An exposed β-strand edge poses a double chemical problem: its backbone needs hydrogen-bond partners, while the greasy and charged side chains around it need neighbours of matching shape and polarity. Here that edge belongs to a phosphoesterase, and the partner is a 66-residue minibinder. All structures and outcomes below are computed, and none comes from a laboratory measurement.

Target: MTRIGLLSDTHSYWDDRYAEYFSECDEIWHAGDICSVALAEKLNEIAPLQAVCGNCDGGDLRRMYPQILRFKCEDADVLIKHIGGYPGHYDRSIAARLYASPPDLFISGHSHILKIQYDPTLSCLHINPGAAGIQGWQQVRTLVRFTVEGKRFENIEVIELGERSASKKGC

Starting binder: QDVIEPFPAFRVDIDAPGLEDARMEENGPDERTLTLIFLDENGAPHTYTITVRRDPEEARRRRRRQ

The predicted pose of the binder on its target:
Amino acid sequence: MTRIGLLSDTHSYWDDRYAEYFSECDEIWHAGDICSVALAEKLNEIAPLQAVCGNCDGGDLRRMYPQILRFKCEDADVLIKHIGGYPGHYDRSIAARLYASPPDLFISGHSHILKIQYDPTLSCLHINPGAAGIQGWQQVRTLVRFTVEGKRFENIEVIELGERSASKKGC
Amino acid sequence: QDVIEPFPAFRVDIDAPGLEDARMEENGPDERTLTLIFLDENGAPHTYTITVRRDPEEARRRRRRQ
């Protein structure tokens, strides 16, 4: 059993509640637009960080993290890509890969909209954890937690942190 | 009927492909638990339990606005 803390689109904003909610997680997964090396380092101090770069990540972050990350967690095959779309509407950059070699879990970010959907054609769960940061208009900030056991994704939790402030553009 | 919406942050399309069943349990004003059953192409069920909850500071803020 592996306990996962999942977040995305922090856009350089640190919230002490990331540490509170993820303190008992075995791994932290970040779906991109980290925008701060310091933020990535703080997450990695809590638990081993698996992360991808998003469209706003540059400089040292692009040297530290890939754009596409695929790995096993327990027996589950996990694929993370920041601009990935969702079932029925996968982004062109990843669609062929998804159909040719479906993972058990596909994680994306970018839209800042929480989605949890199952793709029956791929037998694949899709999660977009929404945005944890404060960038954006009138959208709710979220974190996600779940456990992985075998190939199963169990006890999925969505934590609503509050509303975003008036936006800053980009990272 | 088309959407189950426990909180603004999360919605489930009740017509989503493969969705066989969806149930929601309310555990007070700040927590909902959904149980979703999806069928794969072979008709095998995949069950997901999703708990959506508000952080205590956000929950307290919403009650003060009411």

In the starting model, the binder's fourth strand pairs with the target strand running from I156 to E160. Binder F10 and I50 meet target I116, a cluster of binder aromatics surrounds target Y118, and binder D55 reaches target R17 and Y21. Each round alters the incumbent, the best design so far, which at first is this starting binder.

R64->A in the binder, compared with the incumbent, produces equivalent predicted binding. This helix position makes no lasting contact with the target as either arginine or alanine, so the interface has little to lose. The change is not kept.

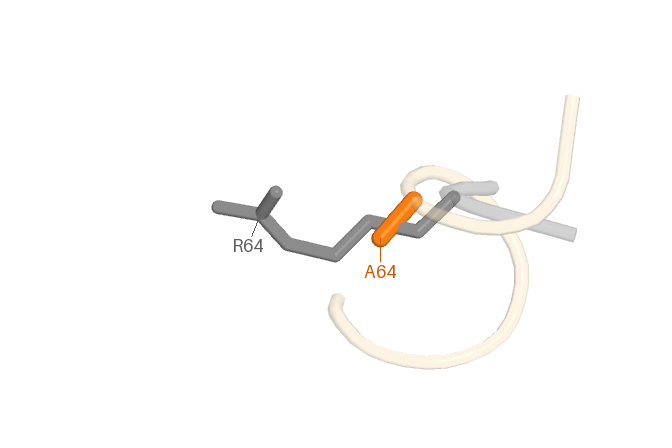
R64->A, with no target residue near enough to draw; close-ups show old side chains in gray, new ones in orange and target residues in blue. Dashes in these pictures mark polar contacts in a single prediction; some don't hold up in repeat predictions, and the text doesn't count them.

For F10->L + I50->V, predicted binding to the target holds steady. In its binder loop, leucine keeps the phenylalanine's contact with target L114 but no longer reaches I116. On the fourth strand, valine still meets target I116 and I156. Either both trims are tolerated or their effects cancel, and the incumbent stays.

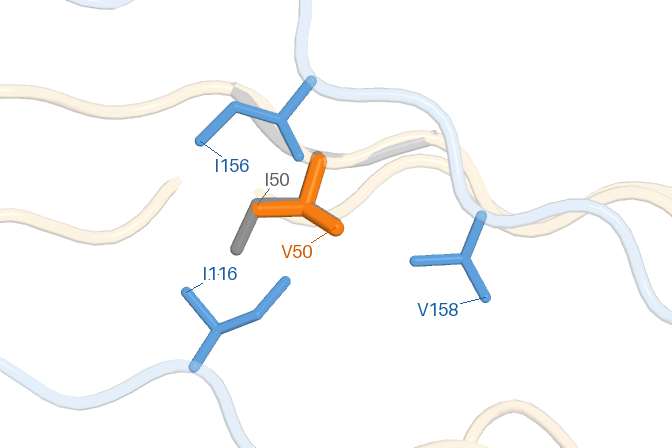
I50->V with target I116, I156 and V158.

The R53->K + D55->Y variant is predicted to perform far worse than the incumbent. Lysine preserves the arginine's salt bridge to target E157 and its backbone pairing. Tyrosine, however, gives up the aspartate's salt bridge to target R17, hydrogen bond to Y21 and contact with L161. Replacing that small, charged loop residue with a bulky ring is the likelier cause, though it is not tested alone.

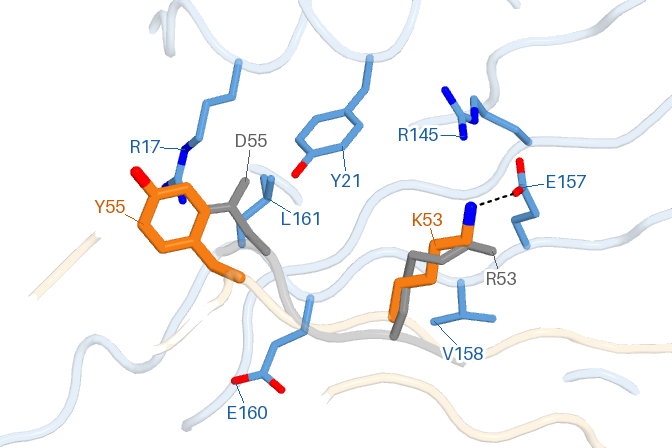
D55->Y + R53->K with target R17, Y21, R145, E157, V158, E160 and L161.

The computed effect of P17->L + R53->L on binding is neutral. Binder L17 rests against target P120 as the proline did. Binder L53 retains the backbone hydrogen bonds but sheds both the attraction to target E157 and the like-charge encounter with R145, which may offset each other. Neither change is adopted.

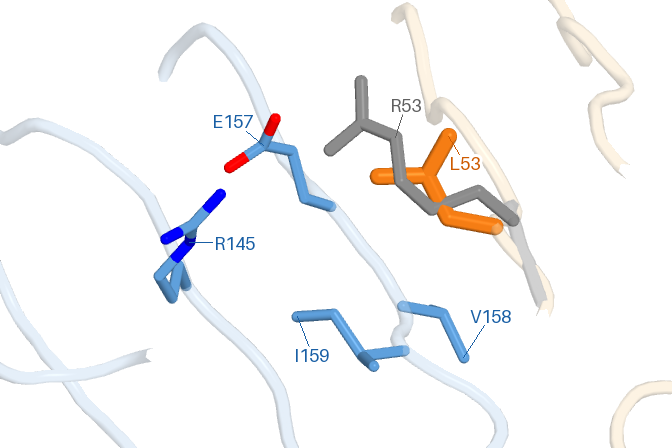
R53->L with target R145, E157, V158 and I159.

The D40->N + E41->Q variant is expected to bind no differently. Both binder acids become amides: N40 stays against target Y118 and adds a hydrogen bond to S123, while Q41 bonds to the backbone of target P120 and T121. Such exposed bonds compete with water, which may be why they earn nothing. The incumbent stands.

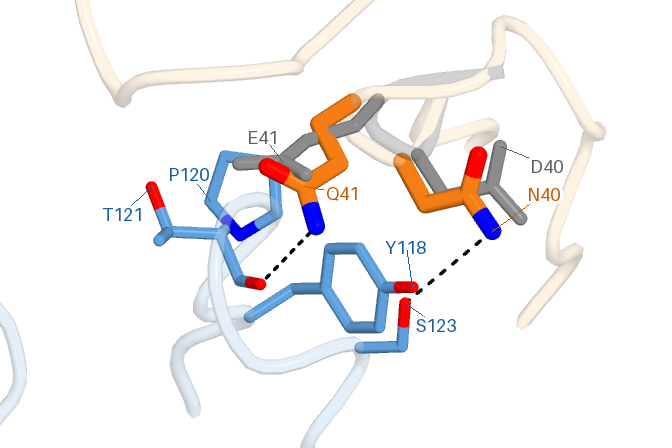
D40->N + E41->Q with target Y118, P120, T121 and S123.

L39->M + D40->E likewise leaves modelled binding equivalent. Position 39, on the binder's third strand, only grazes the target with either side chain. The longer acid at 40 forms hydrogen bonds to target Y118 and S123, and binder F10 moves from target I116 toward V140 and T142. The rearrangement brings no net benefit and is set aside.

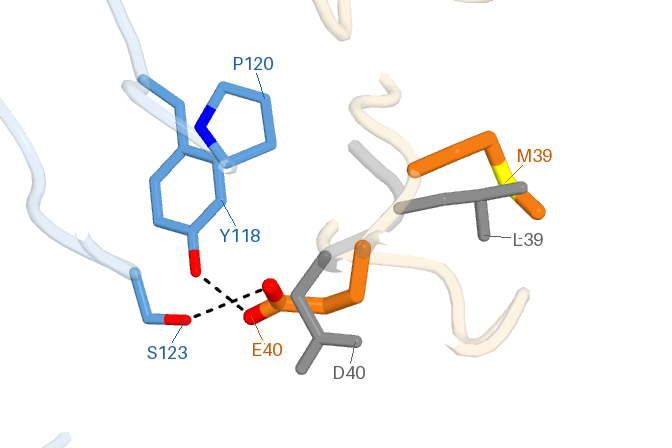
D40->E + L39->M with target Y118, P120 and S123.

For D40->L + R65->T, predicted binding is lower. Leucine still touches target Y118 but cannot hydrogen-bond as aspartate, asparagine and glutamate can. In the binder helix, threonine loses the arginine's faint contact with target E163. A greasy residue in a polar spot or the missing positive charge could be responsible.

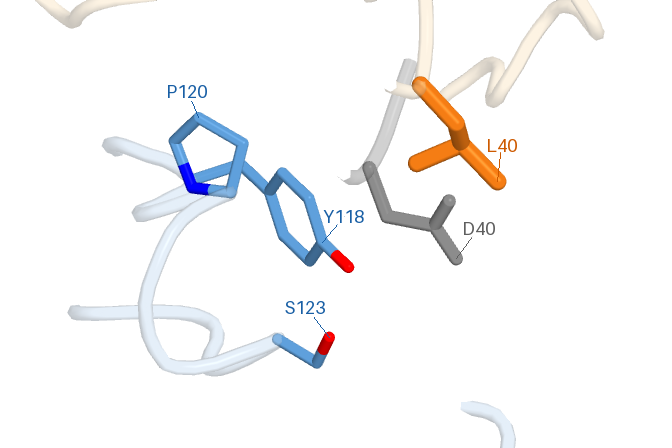
D40->L with target Y118, P120 and S123.

Against the target, the D15->S + T51->I variant performs better in the prediction and becomes the incumbent. The loop aspartate had no stable partner, whereas S15 hydrogen-bonds through its backbone to target Q117. I51 keeps the threonine's strand pairing with target I156 and V158, offering a larger, nonpolar side chain that suits a β-strand.

Nearby, binder V12 gains target L114, binder T49 loses its backbone bond to target I156, and F10 again moves toward V140 and T142. The same shifts accompanied L39->M + D40->E without benefit, so they cannot be the whole explanation. Neither change can claim the gain alone.

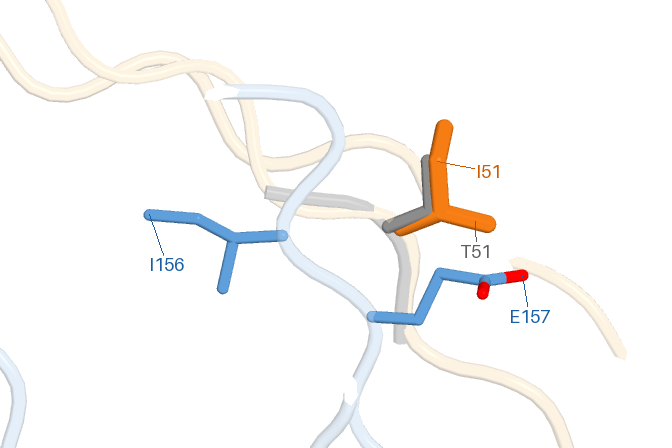
T51->I with target I156 and E157.

The predicted effect of I50->V, now on its own, is favorable, and it joins S15 and I51 in the incumbent. Valine keeps the contacts with target I116 and I156, while binder V12 now reaches I116 and binder Y48 reaches I156. Removing one methyl group plausibly lets these neighbours settle closer. The same change was neutral alongside F10->L in the starting binder, so its value appears to depend on context.

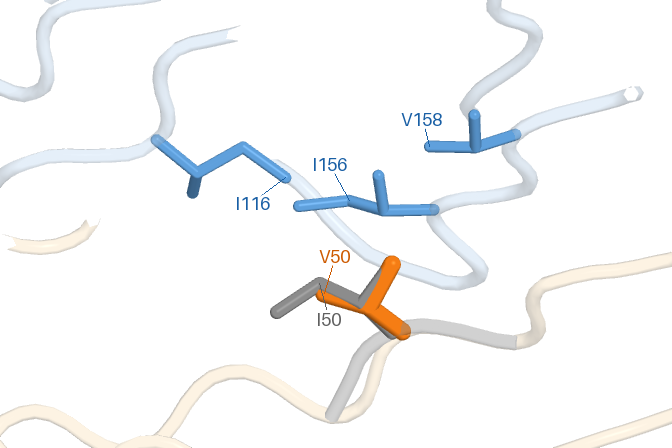
I50->V with target I116, I156 and V158.

The F7->H + I51->V variant is modelled to bind worse. Histidine turns a glancing loop contact with target E160 into a hydrogen bond, and valine preserves the strand pairing. Yet binder F10 withdraws from target V140, T142 and V158 and returns to I116. The new polar bond may not repay that lost burial, though either change could be behind the shift.

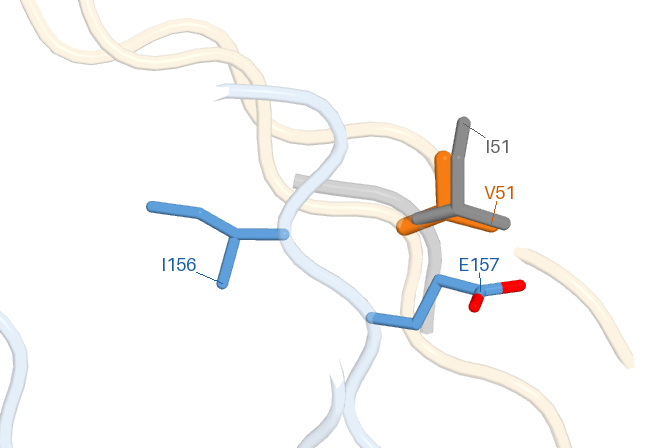
I51->V with target I156 and E157.

A9->G + T49->E, compared with the incumbent, gives equivalent predicted binding. Binder loop position 9 skims target Q139 and V140 before and after, and strand position 49 likewise skims I156. Both seem too peripheral for these substitutions to matter, and neither is retained.

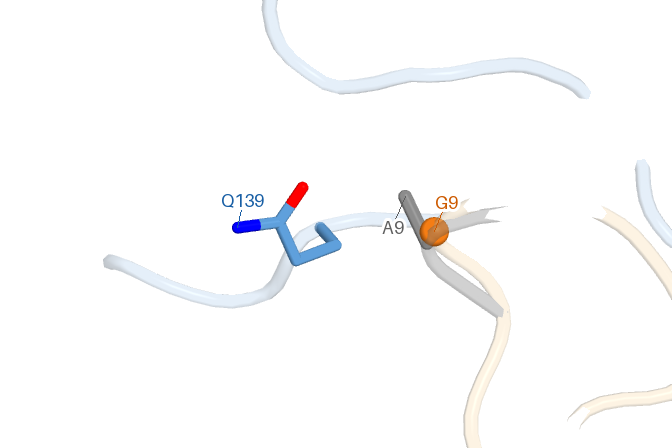
A9->G with target Q139.

For Y48->R + V52->G, predicted binding is far lower. The tyrosine had covered target L125 and I156, and the valine had lain against V158. The variant cannot be placed on the target with confidence, so its contacts are unknown. Putting a charge against a hydrophobic patch and a flexible glycine within the pairing strand could each do damage.

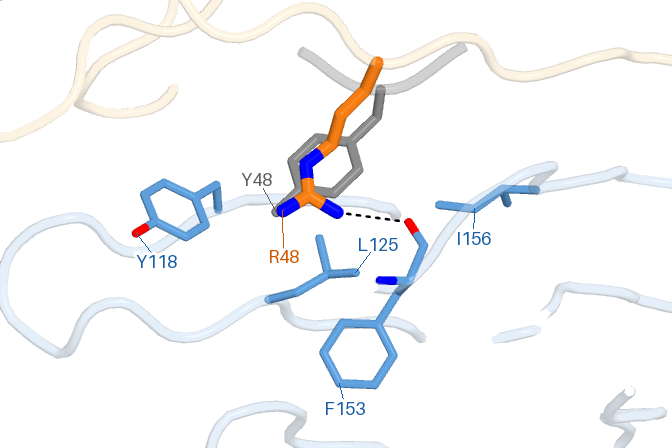
Y48->R with target Y118, L125, F153 and I156.

Tried alone, A9->G is predicted to perform on par with the incumbent. Glycine still brushes target V140, though no longer Q139. The alanine's methyl group appears dispensable, but removing it gains nothing, so A9 stays.

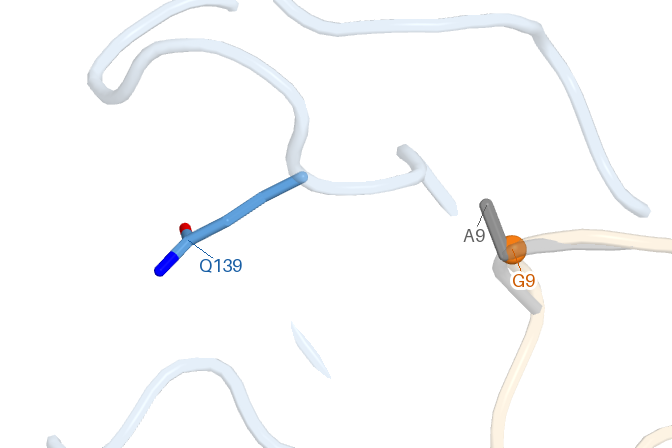
A9->G with target Q139.

The computed effect of S15->N + I51->T on binding is detrimental. Asparagine loses the backbone bond to target Q117. Threonine maintains the strand pairing, but binder F10 leaves target V140 and T142, and binder V12 leaves L114. Much of the arrangement that arrived with S15 and I51 is undone, which supports the pair without separating their roles.

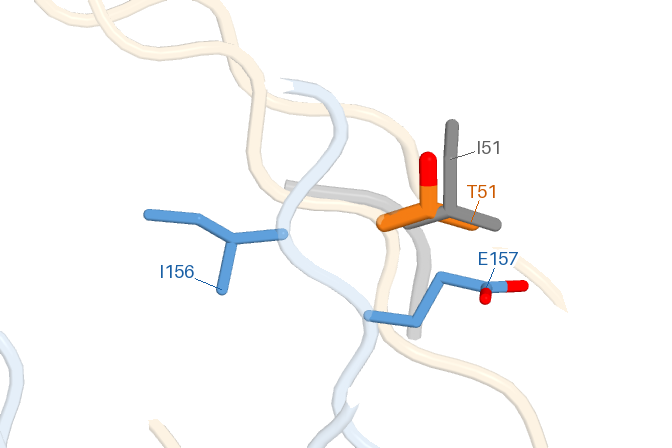
I51->T with target I156 and E157.

The F7->L + E41->L variant is also expected to bind worse. Binder L7 loses the slight contact with target E160, while L41 touches P120 just as the glutamate did. The larger losses lie elsewhere: binder V12 leaves target I116, and binder D13 gives up its backbone bond to L114 and contact with K115. The local contacts do not explain why this loop loosens.

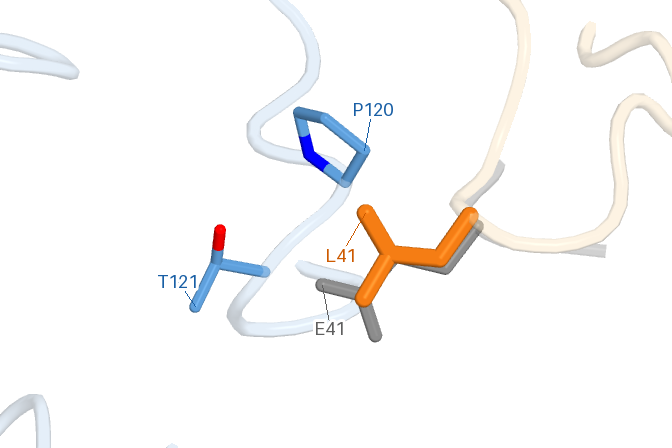
E41->L with target P120 and T121.

S15->D + T49->I in the binder produces looser predicted binding. Position 49 remains marginal to target I156, but aspartate at 15 loses the backbone bond to Q117. Binder D13 also loses its hydrogen bond to target Q117, and V12 parts from I116. With I51 still present, this suggests that serine helps seat the loop, although T49->I may contribute to the decline.

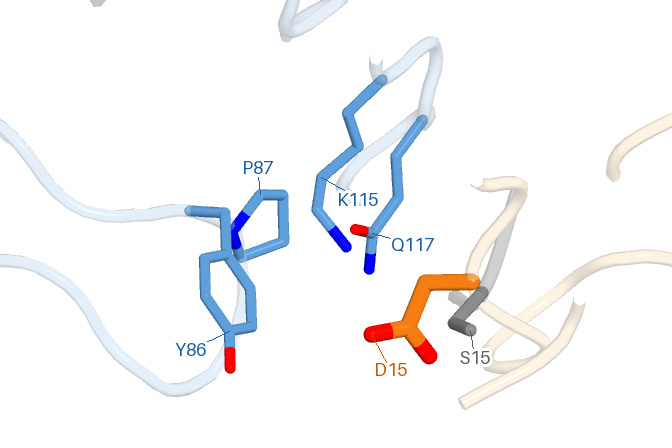
S15->D with target Y86, P87, K115 and Q117.

For E58->D, modelled binding is lower. The shorter acid in the binder helix still touches target L161 and G162, and even escapes the like charge of E160. However, binder R61 loses its salt bridge to target E163, and V12 again loses I116. Glutamate's extra length may help position the helix, an effect that its own contacts do not reveal.

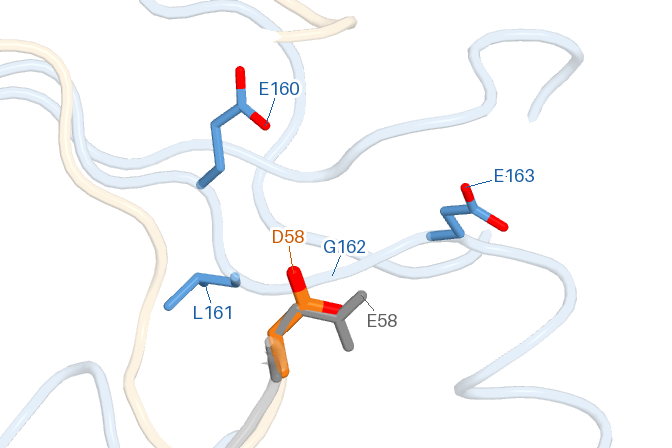
E58->D with target E160, L161, G162 and E163.

The best design overall carries D15->S + I50->V + T51->I. It is predicted to bind better than the starting binder, with a confidently modelled interface.

Final binder: QDVIEPFPAFRVDISAPGLEDARMEENGPDERTLTLIFLDENGAPHTYTVIVRRDPEEARRRRRRQ

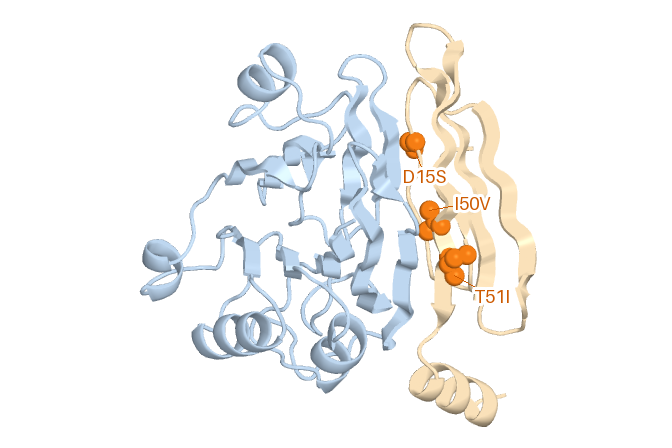
The final complex, with the target in pale blue, the binder in pale orange and side chains that differ from the start as orange spheres.

For this target, the predictions favor an intact binder strand paired with I156, V158 and E160, carrying aromatic Y48, compact V50, and branched, nonpolar I51 and V52. Beside it, they favor a well-seated loop, with F10 against target L114, V140 and T142, V12 against I116, and D13 and a small S15 bonding along the target's L114 to Q117 stretch. Binder F38 and H46 cover target Y118, though neither was varied.

At the charged end, the models favor a small acid at binder 55 for target R17 and Y21 and glutamate at 58, with binder arginines facing target E160 and E163. Binder positions 9, 17, 53 and 64 appear tolerant, and extra hydrogen bonds around 40 and 41 bring no predicted gain. Shortening E58 is best avoided. So, on the weaker evidence of paired changes, are a bulky ring at 55, a charge at 48, glycine at 52, leucine at 40, and substitutions at 7 or 15 that may unseat the loop.